Substitutions in a nanobody against an Acidobacteriota SWIM-type domain-containing protein

Target, possibly one domain of the full protein: MFILQSREQIQKAVERAKARHTLVRFVRFGEYLVRGAAGNFYTVKCEKRGSMKVVDCNCVAGTYGSECYHAASALSLHVGLAACRAH

Starting nanobody: EVQLVESGGGLVRAGGSLRLSCAASLRPSDLYYAIFGWFRQDPGKEREFVAAIEWAGGETSYPDSVKGRFTISKDNARNAVYLQMNNLKPEDTAVYYCAVDLNKYPYYRPILYWGQGTQVTVSS

In silico complex, binder last:
Amino acid sequence: MFILQSREQIQKAVERAKARHTLVRFVRFGEYLVRGAAGNFYTVKCEKRGSMKVVDCNCVAGTYGSECYHAASALSLHVGLAACRAH
Amino acid sequence: EVQLVESGGGLVRAGGSLRLSCAASLRPSDLYYAIFGWFRQDPGKEREFVAAIEWAGGETSYPDSVKGRFTISKDNARNAVYLQMNNLKPEDTAVYYCAVDLNKYPYYRPILYWGQGTQVTVSS
């Protein structure tokens, strides 16, 4: 998992997601399934822990704290959904 | 059965380069879905993630500590994964492990199968 620390991280995630056309399936607010190139799905969770915004993908890179395209793709959807719920 | 065999470790001076190899013995059906990784470990410390590659799509991921210096790659014909390590520093000294996650379940953490490791030593 990794912690979102800046708007720049979110912007980079959105651009990475646009470049890949990755399928993201909504499970519930803050939980998404992202399809990998082999057709397998990864689970991405976007949640708050106190004041920290945490993004966690169950792939190898995500498990060890690095950003991956799965997390970027899910985060792109999540921020859009979070904005809609704030209204 | 999953078997991973690393090679290519050795002694190199700071600023030098090494290329590690990982030969994988997997069923073809397992290989297609696999995510391979390289990890490293100093004595008495936890294993540190270094690089990952998604076999089917070739997508790679790196932590900031090695980004721009290390490159993971694959060879479909040889069922092999490589780690090119450039501009090596003494801090890169470690045992390097190849690992694979067969990526079979969306709700579970990776189940990593590990190689035996290869020593990399970077001298000043």

The site combines helical residues (R16, V60, A61, T63, Y64, Y69, H70), strand residues (including L33, N40 to T43, D56 and C57) and loops (including R20, A37, A38 and N58). Numbering runs sequentially along each chain, without an antibody scheme, and from here on residues are the nanobody's unless labelled as the target's. All structures and binding effects here are computed, not measured. Each mutant is built on and compared with the baseline, the best design so far.

The first mutant is Y32F/Y33D/E54Q/P106Y. In CDR1, Y32 and Y33 rest against target A38, with Y33 also reaching target N40. In CDR2, E54 hydrogen-bonds to target Y69 and the target A37 backbone. In CDR3, P106 lies against target F41 and makes backbone hydrogen bonds to target T43 and N58. Predicted affinity falls sharply. No reliable pose emerges, and with every CDR altered, no single substitution can be blamed.

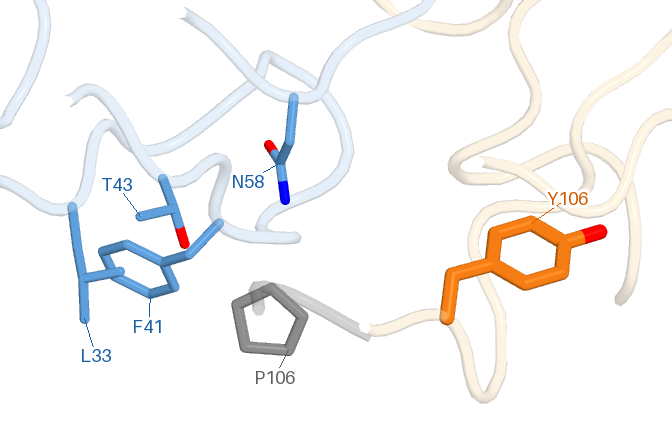
P106Y overlaid on the baseline pose near target F41 and T43, with the old side chain gray, the new one orange and target residues blue. In every panel, a dashed line is a polar contact in that particular model; the discussion ignores those that don't recur across predictions.

Y33S/D101E/N103Q/P106G changes Y33 and P106 again, along with D101, which touches target V60, and N103, which hydrogen-bonds to target Y42. Predicted binding is much weaker. The placement is uncertain, though losing an aromatic ring and loosening CDR3 with glycine could both contribute.

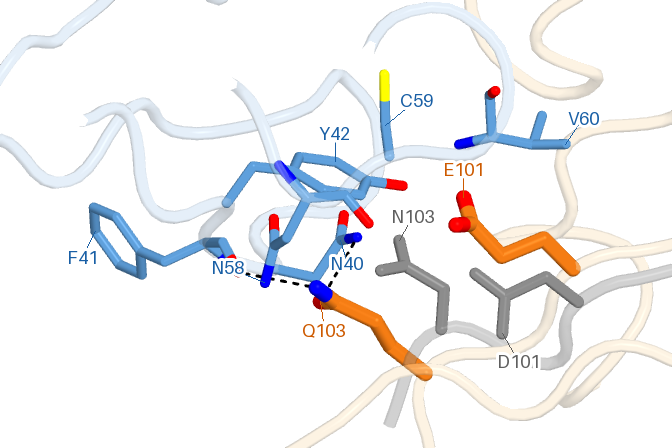
N103Q and D101E near target Y42 and V60.

Y32L/Y108R/R109A/P110D mostly concerns CDR3. Y108's backbone bonds to target N58, R109 forms a salt bridge with target D56 and hydrogen bonds with target C57 and T63, and P110 sits against target N58, V60 and T63. Computed binding goes down steeply. There is no dependable pose to inspect, but aspartate may be a poor replacement for proline beside a nonpolar valine.

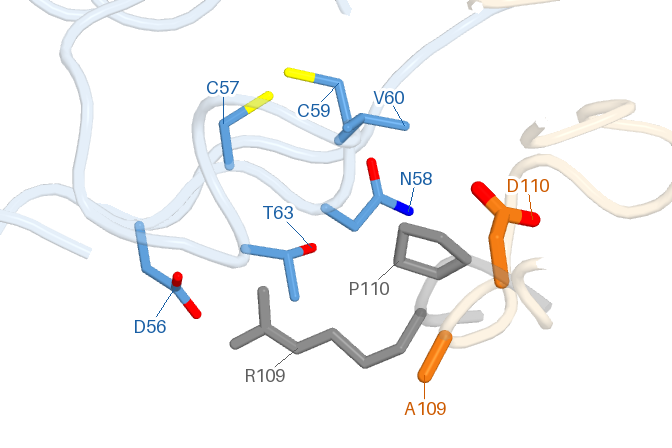
R109A and P110D near target D56, V60 and T63.

E54I/N103F/Y107T/Y108H replaces the hydrogen-bonding E54, N103 and Y108, plus Y107, which grazes target L33, T43 and N58. The set is predicted to weaken binding greatly. The complex cannot be modelled with confidence, although isoleucine and phenylalanine clearly lack the polar groups they replace.

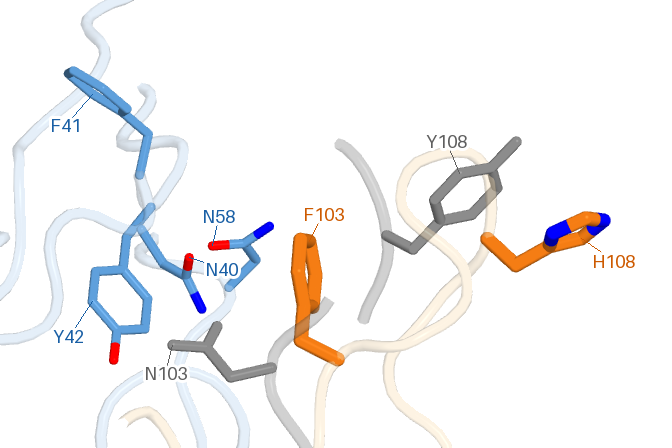
N103F and Y108H overlaid on the baseline pose near target Y42 and N58.

G57R/E59W/Y105E/R109Y alters the salt-bridge partners of target R20 (E59) and D56 (R109), while G57 and Y105 only brush target A37 and N58, respectively. Predicted affinity decreases drastically, with no trustworthy pose. One possible cause is trading an acid for bulk and positive charge near target R20.

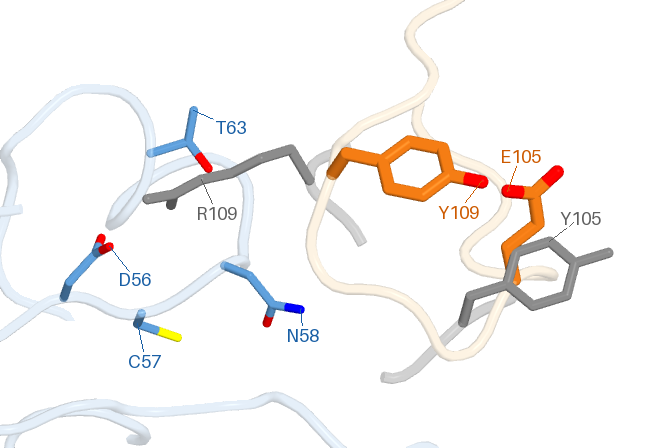
R109Y and Y105E overlaid on the baseline pose near target D56 and N58.

In L31I/Y33F/I35M/K104R, Y33 starts against target A38 and N40, and I35 against target Y42 and V60, while L31 and K104 have no lasting target contact. Predicted affinity rises, and this becomes the baseline. F33 keeps the same partners, suggesting that the hydroxyl is dispensable. M35 now meets target C59 and V60, F49 and D101 lose their packing with that valine, and I31 and R104 stay off the target. The gain cannot be assigned to any one substitution.

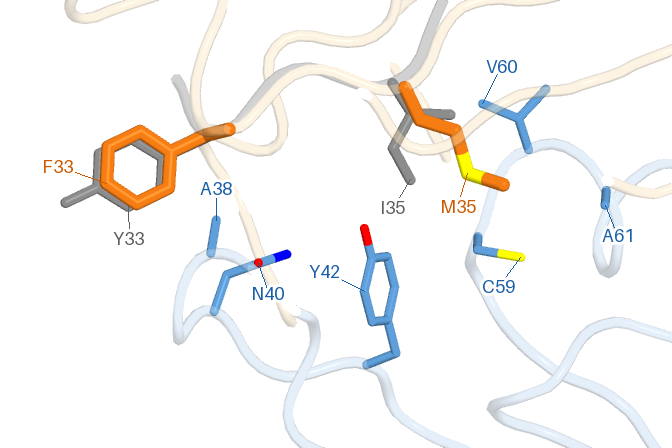
I35M and Y33F near target A38, N40, C59 and V60.

E54P/R109L swaps out the residues that hydrogen-bond to target A37 and Y69 and to target D56, C57 and T63. Predicted binding is far weaker, and no convincing pose is found. Neither new side chain can hydrogen-bond, and proline may also distort CDR2.

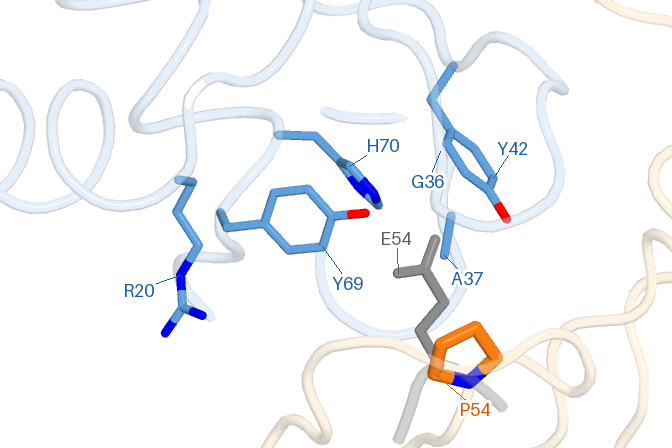
E54P near target A37, Y69 and H70.

M35T changes only the methionine lying against target C59 and V60. Computed binding goes up, so T35 is carried forward. Threonine still touches target V60, and framework F49 regains its contact there. E54 exchanges its hydrogen bond to target A37 for one to target H70. The shorter side chain probably lets its neighbours settle around the valine.

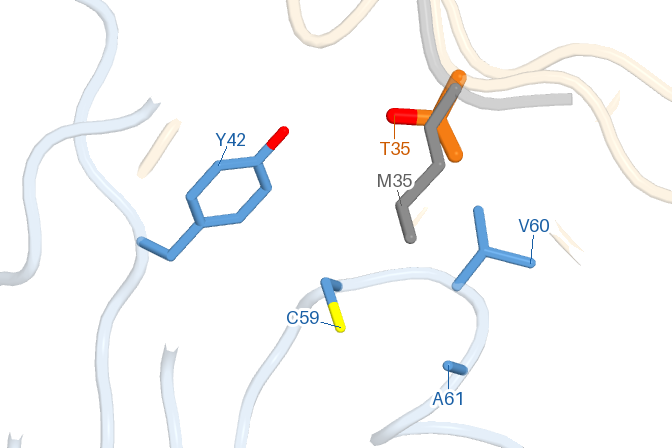
M35T near target C59 and V60.

D101Q/R109N takes an aspartate that now just skims target V60, together with the arginine paired with target D56. Predicted affinity falls a long way. Q101 bonds to the backbone of target N58 and V60, and T35 to target Y42, but N109 makes no stable contact and P110 comes away from target V60 and T63. The longer glutamine may gain its contacts by displacing the rest of the loop.

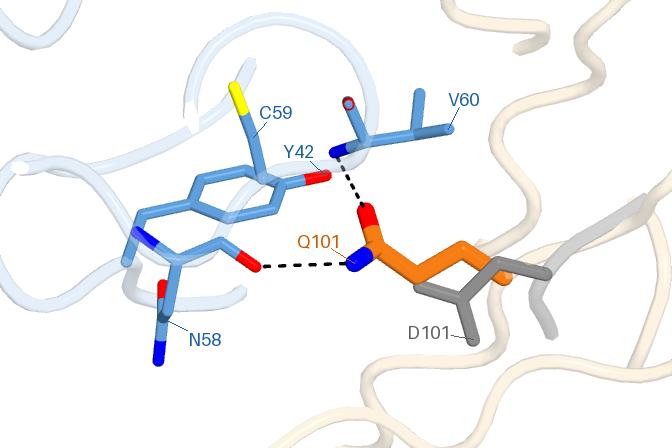
D101Q near target N58, C59 and V60.

L112Y enlarges the CDR3 leucine resting against target Y64. This is predicted to weaken binding severely. The tyrosine touches both target V60 and Y64, and P106 and P110 gain packing while R109 loses some against target T63. The contacts do not explain so large a drop, though crowding is possible.

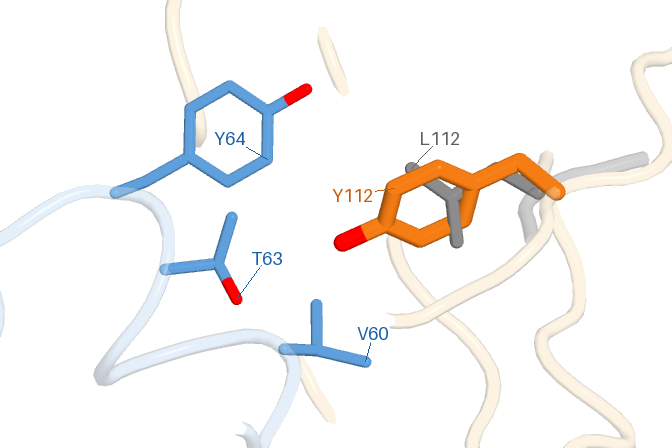
L112Y near target V60 and Y64.

S61I/R109W pairs a change at S61, in light contact with target A61, E67 and C68, with another at the arginine facing target D56. Predicted binding is much weaker. I61 presses against target A61 and C68, and W109 lies against target N58 without the arginine's polar bonds. Added bulk at either position could be responsible.

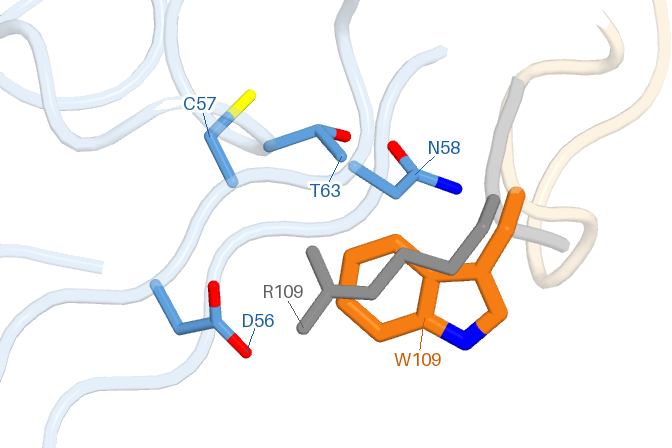
R109W near target D56, N58 and T63.

R109N now appears alone, replacing the arginine bonded to target D56, C57 and T63. Predicted affinity is essentially unchanged, and the baseline stays. N109 only grazes target N58, but D101 and P106 pick up packing and Y107 bonds to target E31, which may compensate. The salt bridge therefore looks dispensable, and the earlier D101Q/R109N loss points to D101Q, at least in that pairing.

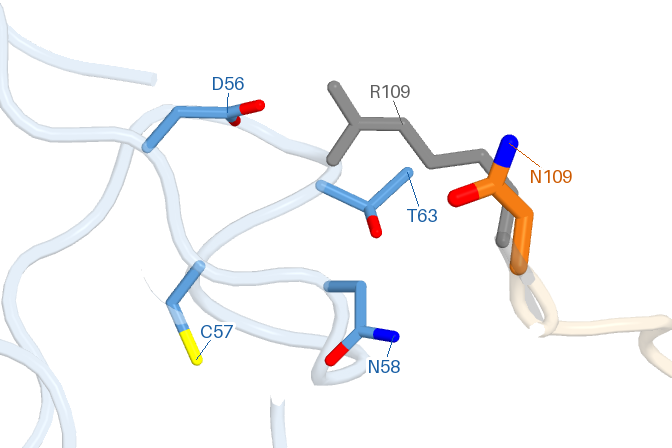
R109N near target D56 and N58.

S61L/P106M changes the serine beside target A61 and the proline whose backbone bonds to target N58. Computed binding goes down. L61 contacts target A61, E67 and C68, while M106 reaches target L33 and F41 and makes backbone bonds to target T43 and N58. The added contact may cost space or loop rigidity, but the two substitutions cannot be separated.

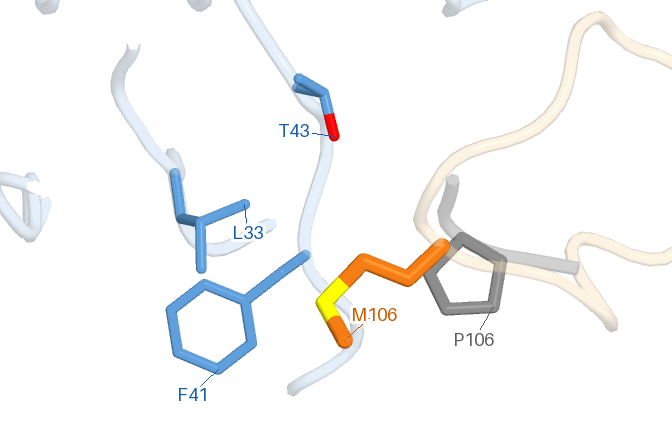
P106M near target L33, F41 and T43.

Y107E puts an acid in place of a ring lying against target L33. Predicted binding holds about level, so the substitution is not kept. E107 merely brushes target N58, suggesting that the ring's contact contributes little.

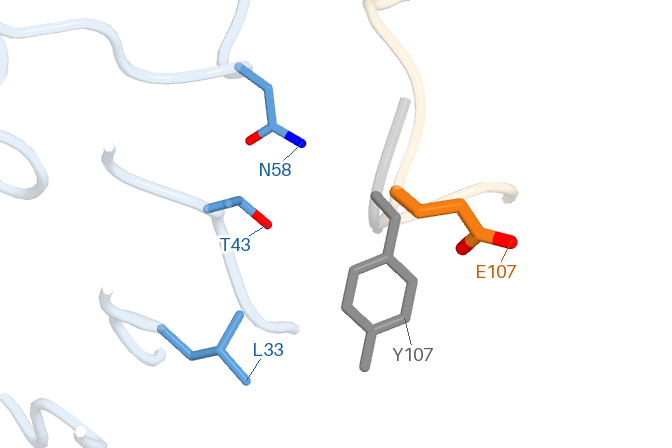
Y107E near target L33 and N58.

Y32R/G58S changes a tyrosine touching target A38 and a glycine with no consistent target contact. Predicted affinity increases, making this the baseline. R32 hardly reaches target A38, and S58 stays off the target. However, E54 regains its backbone hydrogen bond to target A37 and nestles against it, and D101 closes on target V60, although R109 loses packing with target T63. The benefit may come indirectly through loop shape, from either substitution or both.

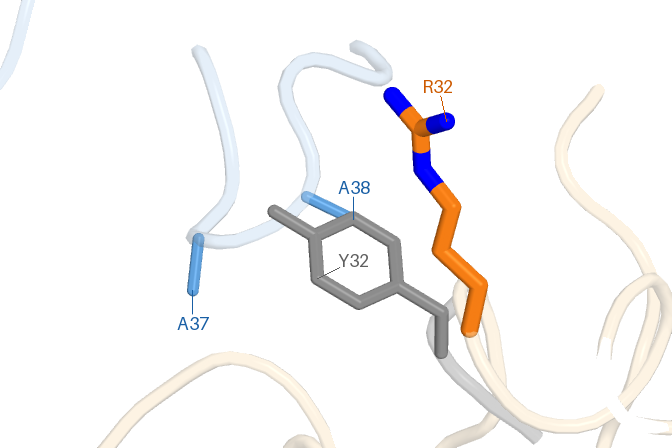
Y32R near target A37 and A38.

E59H replaces a glutamate that now forms salt bridges with target R16 and R20 and lies against target Y69. Predicted binding is weaker. Histidine keeps the tyrosine contact and hydrogen-bonds to target R20, but the salt bridges go, as does E54's packing with target A37. A largely neutral ring probably cannot match a carboxylate beside these arginines.

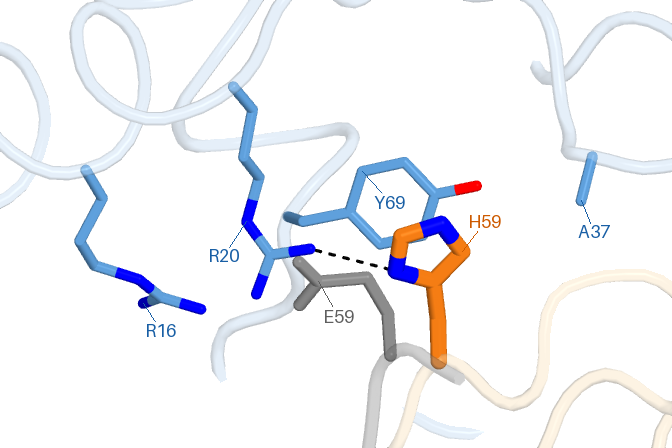
E59H near target R16, R20 and Y69.

P106A trims the proline that touches target F41 and bonds through its backbone to target T43 and N58. Computed binding stays about the same, and the baseline retains proline. Alanine preserves all of these contacts, so backbone position seems to matter more than the ring.

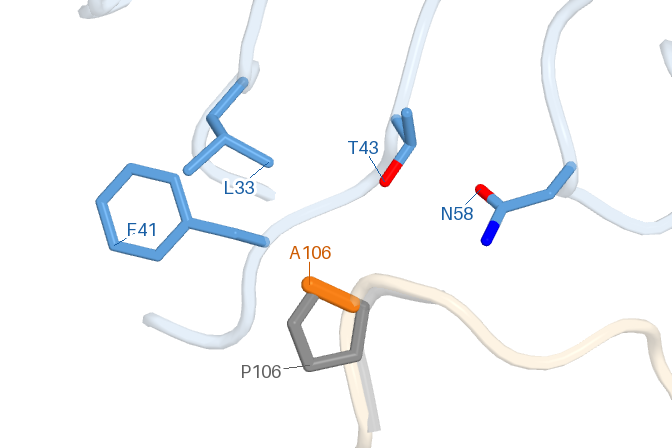
P106A near target F41, T43 and N58.

S61F/D101G/R109Y/L112N changes the serine near target A61 and the CDR3 residues facing target V60, D56 and Y64, respectively. Predicted affinity decreases sharply. The pose shifts, with F61 against target A61, C68, Y69 and H70, while G101, Y109 and N112 lack stable contacts. E54 leaves target A37 for target Y42, and E59 loses target R16. Bulk on one side and lost packing on the other may together tilt the nanobody.

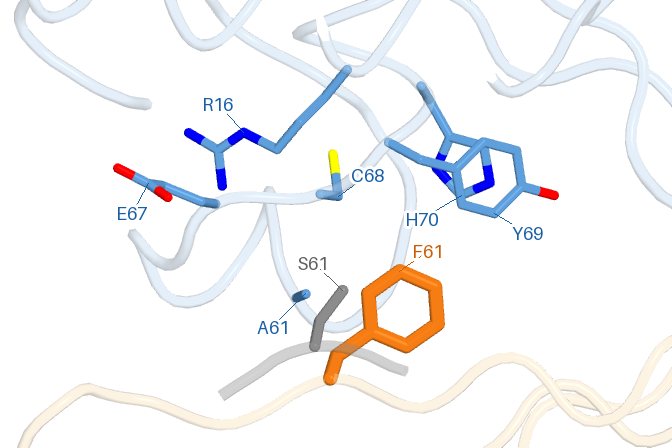
S61F near target A61, C68, Y69 and H70.

The best design overall is therefore L31I/Y32R/Y33F/I35T/G58S/K104R, with a confidently modelled interface and far stronger predicted binding than the start: EVQLVESGGGLVRAGGSLRLSCAASLRPSDIRFATFGWFRQDPGKEREFVAAIEWAGSETSYPDSVKGRFTISKDNARNAVYLQMNNLKPEDTAVYYCAVDLNRYPYYRPILYWGQGTQVTVSS

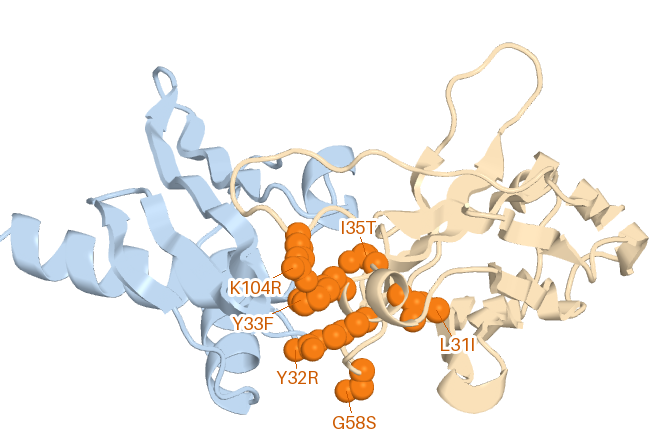
The final complex, with the target pale blue, the nanobody pale orange and side chains differing from the start as orange spheres.

The predictions favor a snug, largely nonpolar surface around target V60 and Y64, supplied by framework F39 and F49, P110 and L112. Threonine does better than methionine at 35, and leucine much better than tyrosine at 112. F33 covers target A38 and N40. In CDR2, they favor an acid at 59 for target R16 and R20. E54, which bonds to target A37, Y69 and H70, also looks worth keeping, though it is never changed alone.

Along target T43 and N58, CDR3 binds largely through the backbone at 106 and 108, and proline or alanine serves at 106. Y107 tolerates glutamate and R109 tolerates asparagine, despite the arginine's many bonds. The predictions argue against glutamine at 101 and, more tentatively, against bulky residues at 61, which appear only in combinations. Extra contacts alone are a poor guide, since several mutants gain them while predicted affinity falls.